Engineer: This site on cystatin-B mixes greasy side chains with exposed backbone and polar groups, so a binder must cover the former without stranding the latter.

The target is MADVICGGWSETKTADEQIQKICDNVKNQVEKETHENYVEFHAVEYRSQVVAGANYLIKVHVGGTSYLHLMVWQRLPCDGGQDALTGVQQHHHKDDPLVPF

The starting helical minibinder is SEELIRRAEEALREYEARGGDPELARLFRLVIRALRRGDKAGYLRYFREAKDVYMRKAEVEPFPSIAQDIYILLLNAIAAQ

Computed backbone of the complex, before any changes:
Amino acid sequence: MADVICGGWSETKTADEQIQKICDNVKNQVEKETHENYVEFHAVEYRSQVVAGANYLIKVHVGGTSYLHLMVWQRLPCDGGQDALTGVQQHHHKDDPLVPF
Amino acid sequence: SEELIRRAEEALREYEARGGDPELARLFRLVIRALRRGDKAGYLRYFREAKDVYMRKAEVEPFPSIAQDIYILLLNAIAAQ
């Protein structure tokens, strides 16, 4: 029953409304980087890491068998609280594990 | 939102009951109290202090999963204000 966070990252958890909101906040940044326009953009799972704010690694379903893995930095509220896309991996599948990059 | 605050307080009660770090628990409770009274300067300050304590004590934190859950819930409760 020891609580363990490997490398400071949580275990994988089911995404909720707050994670979807973070995804929506960075969707335009994702579209610019991938050169795609996503009709479906649904957060499925995530891992988090405590930093100055939080880092999130998020699995996003974008239609069919296609998933993205997003890295997002949510800043401390006292630092403005902005969400920044820090990385995108395209062409993932539903069961691909969330691995920090 | 009030739901995020309620979830954070529930997780905090579990953290305290299991014998979590008292310095961190106190700061988390100060954040919750400041959120409930609309004290913006308070919840911003206490949350930053909680983050500093969490990161300083991370390697010896007895219940890191619960502590992280509370941290993330409070971060998003503040963001929703």

Analyst: All structures and outcomes here are computed, not measured. Each variant is compared with the template, the best design so far.

Engineer: Binder Asn76 touches target Gln18 and hydrogen-bonds to Tyr56 and Gln74. Is weaker binding expected with aspartate in its place?

Analyst: Yes, far weaker binding is predicted, and no reliable pose emerges. The shapes are similar, so burying a negative charge is the likely cost.

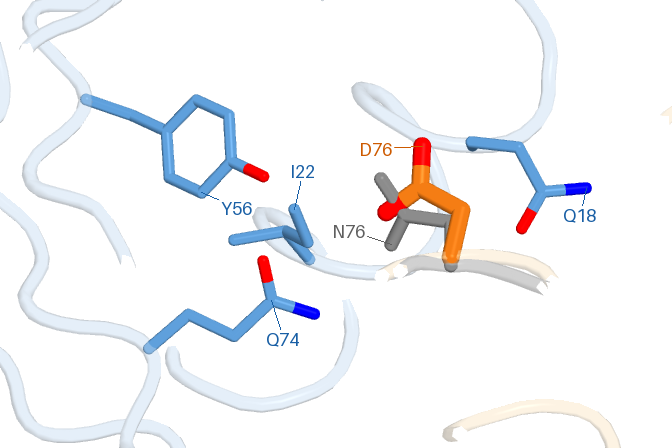
Aspartate (orange) in place of Asn76 (gray), overlaid on the template's pose, with target Gln18, Tyr56 and Gln74 (blue). In every panel, a dashed line is a polar contact in that particular model; the description keeps to bonds found in a majority of the models.

Engineer: Binder Met55 rests on target Val51. Is predicted binding better with glutamate there?

Analyst: No, it is predicted to be worse. Glutamate only grazes Val51, and binder Tyr71 stops packing against target Gly53. A carboxylate probably suits this greasy spot poorly.

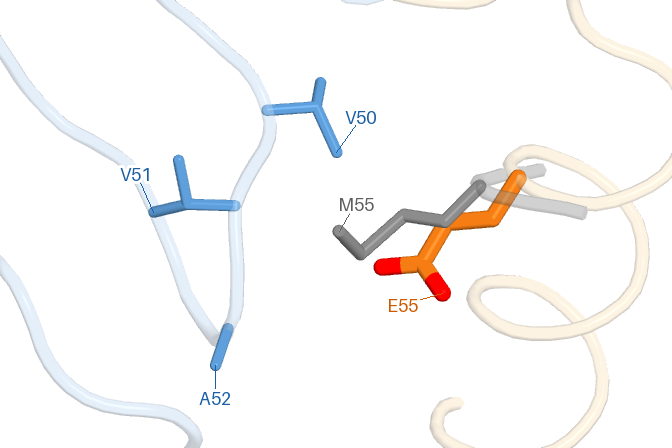
Glutamate in place of Met55, with target Val50, Val51 and Ala52.

Engineer: Which way does modelled binding move with isoleucine, methionine and alanine in place of binder Leu4, Arg18 and Ser65? Leu4 touches target Gln18, Ser65 touches target Asp3, and Arg18 has no lasting contact.

Analyst: In the prediction, it stays about level. Ile4 keeps Gln18 and Ala65 bonds backbone to backbone with Asp3, while binder Pro64 leaves target Asp3 and Ile5, perhaps an even trade.

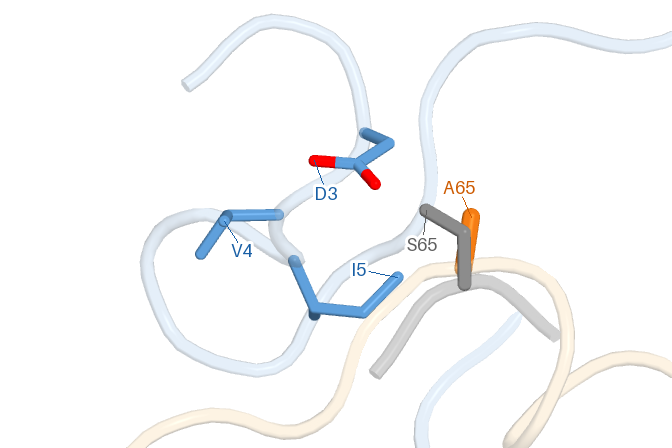
Alanine in place of Ser65, with target Asp3, Val4 and Ile5.

Engineer: Could asparagine, histidine and methionine in place of binder Ser65, Ile66 and Leu75 tighten the modelled hold? The first two lie by target Asp3, while Leu75 covers target Gly53, Ala54, Gln74 and Pro77.

Analyst: No, a far looser hold is predicted, with no dependable pose. Methionine may fit leucine's niche badly, but no single change can be blamed.

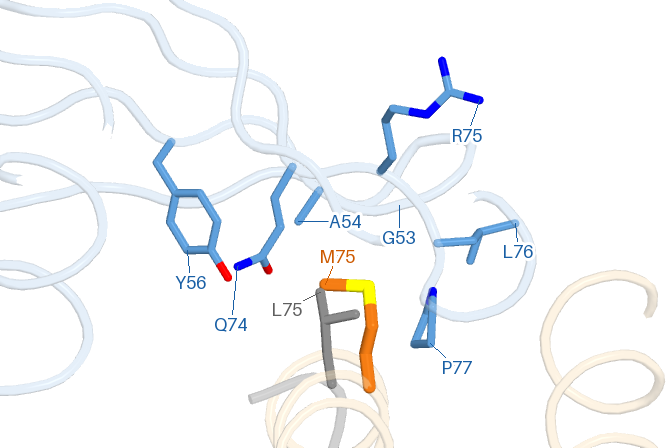
Methionine in place of Leu75, with target Gly53, Ala54, Gln74 and Pro77.

Engineer: Binder Tyr71 lies against target Val50 and Gly53 and hydrogen-bonds to the backbone of Val51 and Gly53. Is weaker binding predicted with valine in its place?

Analyst: Yes, much weaker binding is expected. Valine keeps only Val50, and binder Leu44 and Phe47 lose target Pro77. Tyrosine's reach and hydroxyl probably anchor the target loop.

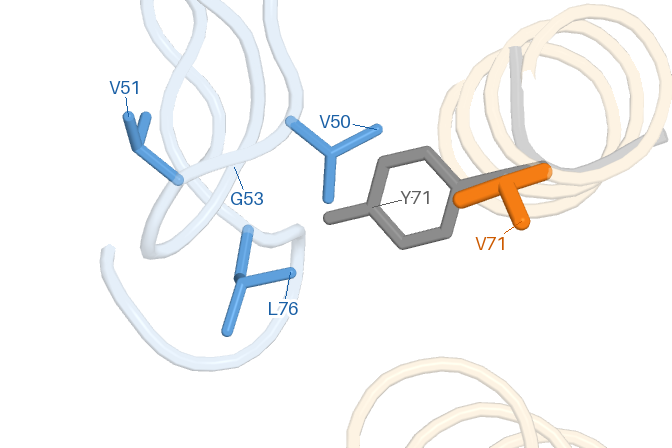
Valine in place of Tyr71, with target Val50, Val51 and Gly53.

Engineer: Is computed binding better with phenylalanine in place of binder Leu4, which touches target Gln18?

Analyst: It is predicted to be far worse. The Gln18 contact survives and binder Ala58 gains target Cys6, but binder Leu44, Lys51 and Pro64 lose contacts. The bulky ring may shift the whole binder.

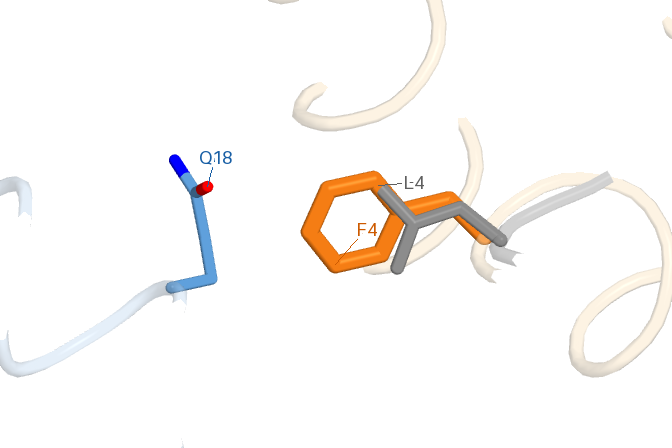
Phenylalanine in place of Leu4, with target Gln18.

Engineer: Which way is binding expected to move with glutamine in place of binder Asn76, the partner of target Gln18, Tyr56 and Gln74?

Analyst: Upward in the prediction, so this becomes the template. Gln76 touches Gln18 but drops the hydrogen bonds, leaving the gain unexplained by contacts.

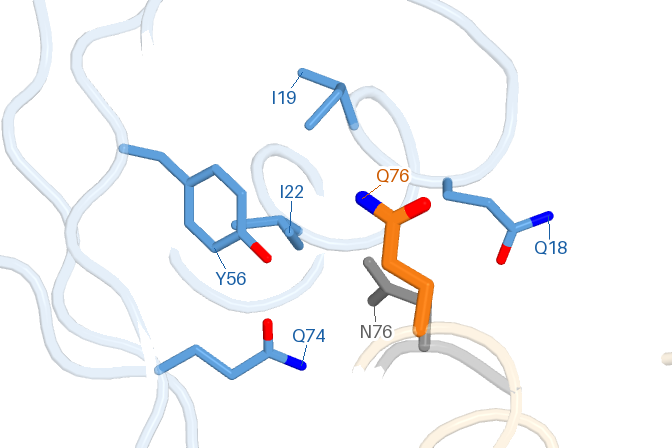
Glutamine in place of Asn76, with target Gln18, Tyr56 and Gln74.

Engineer: Could proline, arginine and leucine in place of binder Arg48, Lys51 and Tyr71 tighten the predicted hold? On the target, Arg48 meets Cys78, Lys51 meets Ala52 and Leu76, and Tyr71 grips the Val51 loop.

Analyst: No, the modelled hold is far looser. Pro48 loses contact, Arg51 only skims the target, and Leu71 keeps just target Val50. Losing tyrosine's hydrogen bonds probably hurts again, and proline may disturb its helix.

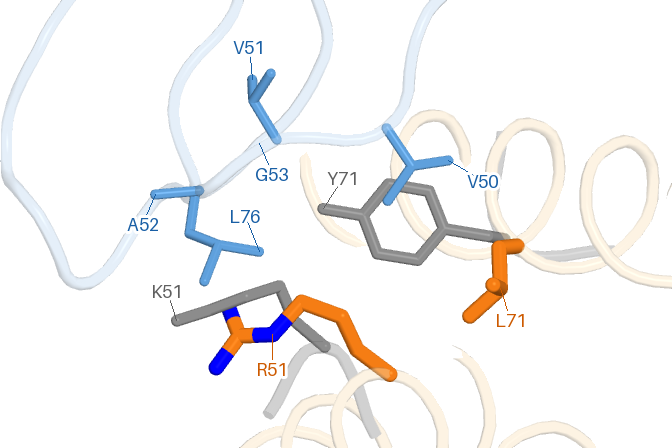
Arginine and leucine in place of Lys51 and Tyr71, with target Val50, Val51, Ala52 and Gly53.

Engineer: Binder Leu44 touches target Pro77 and Cys78, while binder Gln68 touches target Val50 and hydrogen-bonds to Ser48. Is weaker binding expected with lysine and methionine, respectively?

Analyst: No, better binding is predicted, and both join the template. Lys44 keeps the same partners, and Met68 lies against target Ile5, Ser10 and Val50. The Ser48 bonds seem dispensable, though neither change can take sole credit.

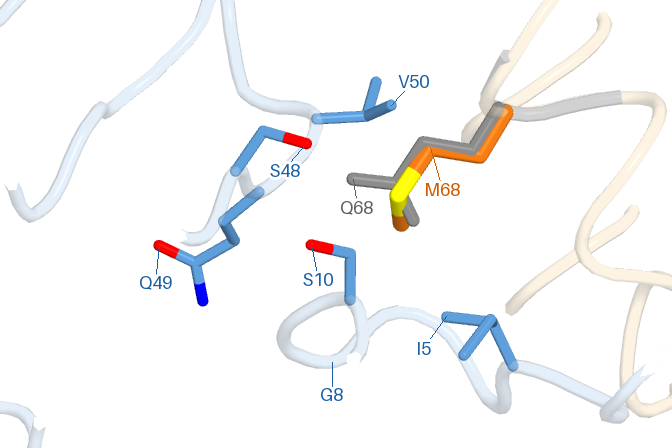
Methionine in place of Gln68, with target Ile5, Ser10, Ser48 and Val50.

Engineer: Is predicted binding better with glutamate, asparagine and phenylalanine in place of binder Lys44, Leu75 and Gln76? On the target, Lys44 touches Pro77 and Cys78, Leu75 fills the niche by Ala54 and Pro77, and Gln76 meets Gln18.

Analyst: No, it is computed to be far worse. Glu44 keeps its partners, Asn75 hydrogen-bonds to target Tyr56 and Gln74, and Phe76 adds target Ile19 and Tyr56. Losing leucine's packing and binder Tyr71's bond to target Val51 may outweigh those gains.

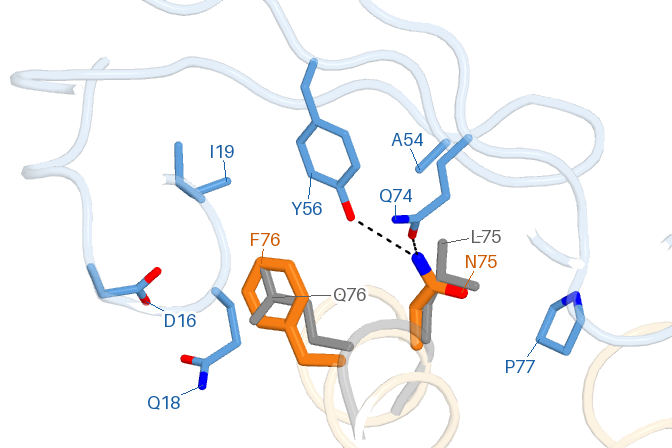
Asparagine and phenylalanine in place of Leu75 and Gln76, with target Gln18, Ile19, Tyr56 and Gln74.

Engineer: Binder Glu61 sits in a loop without a stable target contact. In what direction would tyrosine there move modelled binding?

Analyst: Predicted binding stays about where it is, presumably because tyrosine finds no partner either. The template keeps glutamate.

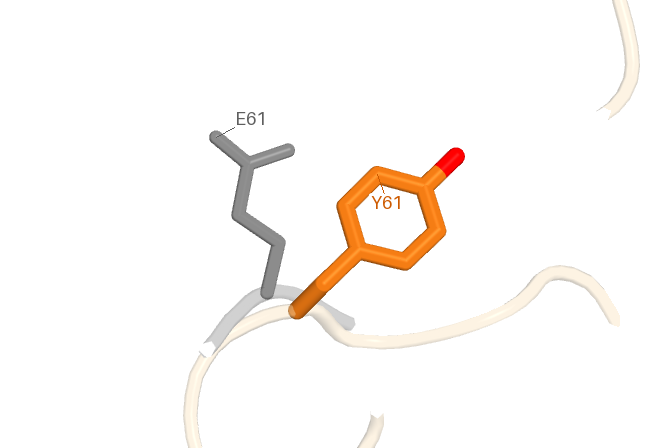
Tyrosine in place of Glu61, with no target residue near enough to draw.

Engineer: Could isoleucine in place of binder Tyr71, which bonds to target Val51 and Gly53, give a tighter computed hold?

Analyst: No, a far looser one is predicted. Isoleucine touches only target Val50, and contacts elsewhere rearrange. Like valine and leucine, it has no side-chain group to bond with the backbone, which is the likely shortfall.

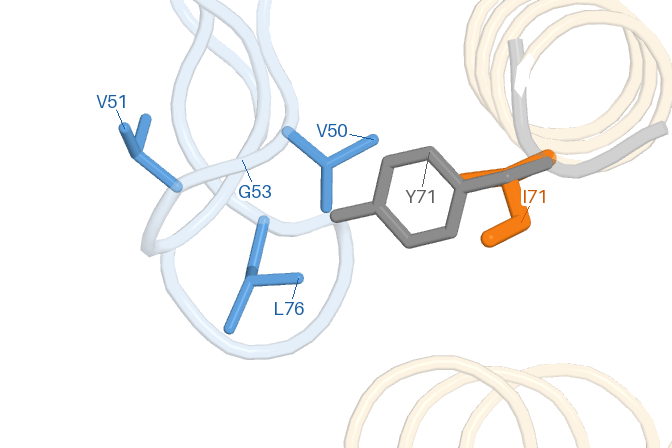
Isoleucine in place of Tyr71, with target Val50, Val51 and Gly53.

Engineer: Is weaker binding predicted with serine, glutamine and histidine in place of binder Lys51, Glu59 and Gln76? Lys51 touches target Ala52 and Leu76, Glu59 has no regular partner, and Gln76 touches target Gln18.

Analyst: No, better binding is expected, and all three enter the template. Ser51 hydrogen-bonds to target Val51's backbone, while His76 keeps Gln18 and both touches and bonds to target Tyr56. Binder Met55 also gains target Ala52. Either new bond may help, but their effects aren't separated.

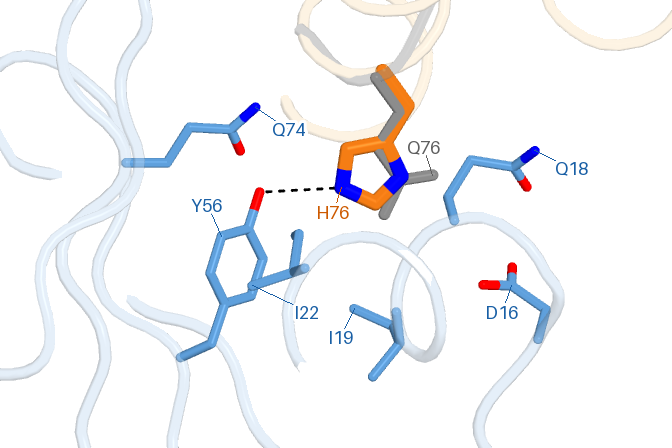
Histidine in place of Gln76, with target Gln18 and Tyr56.

Engineer: Is modelled binding better with leucine, tyrosine and threonine in place of binder Met68, Ile72 and His76? On the target, Met68 covers Ile5, Ser10, Ser48 and Val50, Ile72 touches Ser48, and His76 engages Gln18 and Tyr56.

Analyst: No, predicted binding is worse. Tyr72 bonds to target Asp16 and touches Ile19, Tyr46 and Tyr56. However, Leu68 keeps only Ile5 and Ser10, Thr76 keeps only Gln18, and binder Leu4 loses Gln18. The losses plausibly dominate.

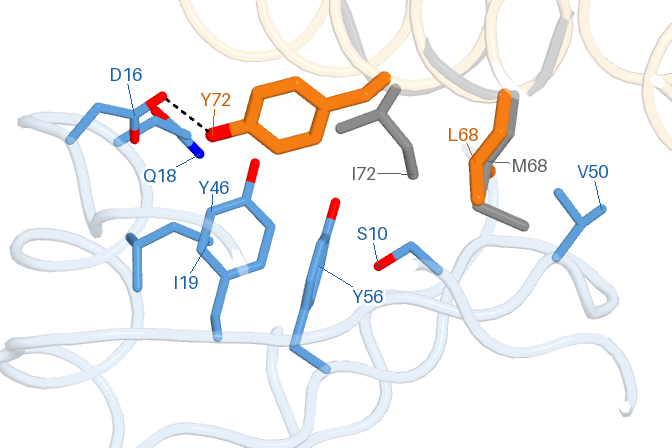
Leucine and tyrosine in place of Met68 and Ile72, with target Ser10, Asp16, Tyr46 and Tyr56.

Engineer: Where does predicted binding go with isoleucine, tyrosine and serine in place of binder Leu4, Phe63 and Ala79? On the target, Leu4 touches Gln18, Phe63 shares a backbone hydrogen bond with Ile5, and Ala79 brushes Lys21 and Gln74.

Analyst: It is expected to hold roughly steady, so the template stands. Ile4 keeps Gln18, Tyr63 loses the backbone bond, and Ser79 bonds to Gln74, possibly compensating.

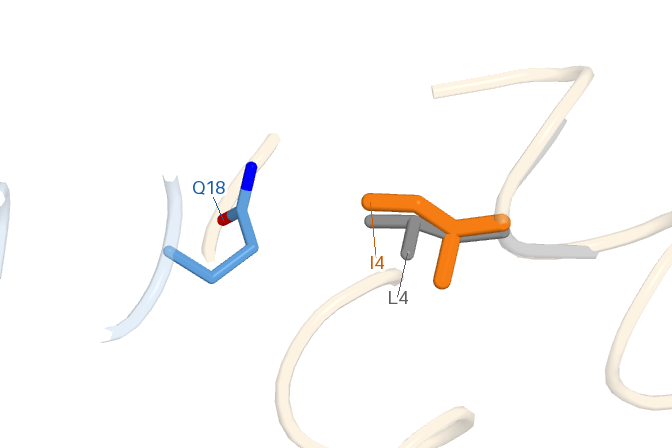
Isoleucine in place of Leu4, with target Gln18.

Engineer: Could aspartate, lysine and alanine in place of binder Lys44, Gln59 and Met68 tighten the modelled hold? Lys44 touches target Pro77 and Cys78, Gln59 lacks a steady partner, and Met68 spans the patch between target Ile5 and Val50.

Analyst: No, the predicted hold stays similar, and the template is unchanged. Asp44 keeps Pro77, Lys59 stays unengaged, and Ala68 only grazes Val50. Methionine's packing may matter less than it appears to.

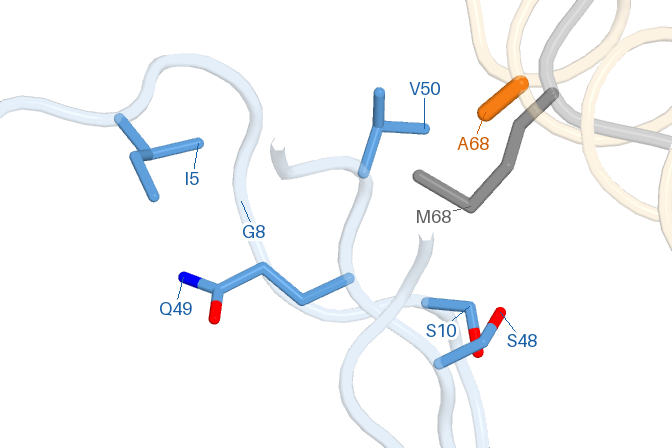
Alanine in place of Met68, with target Ile5, Ser10, Ser48 and Val50.

Engineer: Which design comes out best?

Analyst: The one carrying Lys44, Ser51, Gln59, Met68 and His76. It is predicted to bind far better than the start, with a confidently modelled interface.

Its sequence is SEELIRRAEEALREYEARGGDPELARLFRLVIRALRRGDKAGYKRYFREASDVYMRKAQVEPFPSIAMDIYILLLHAIAAQ

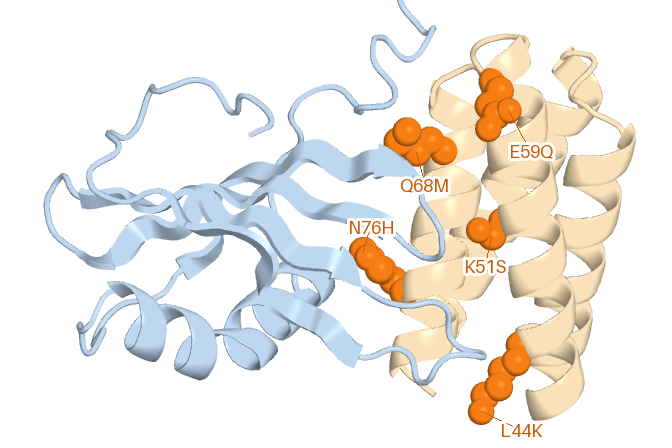
The final complex, with the target pale blue, the binder pale orange and changed side chains as orange spheres.

Engineer: What does this target want from a binder?

Analyst: The predictions most clearly favor tyrosine at binder position 71, with its ring against target Val50 and hydrogen bonds to the neighboring backbone. They also favor greasy methionine over glutamate at 55, and an uncharged polar residue at 76, glutamine or histidine. With less certainty, because the changes come in groups, they favor leucine at 75 against target Pro77 and serine at 51 beside target Val51's backbone. Binder positions 44, 59, 61 and 68 look tolerant. The predictions argue against aliphatic replacements at 71, negative charge at 55 or 76, and a bulky ring at 4, where leucine or isoleucine serves.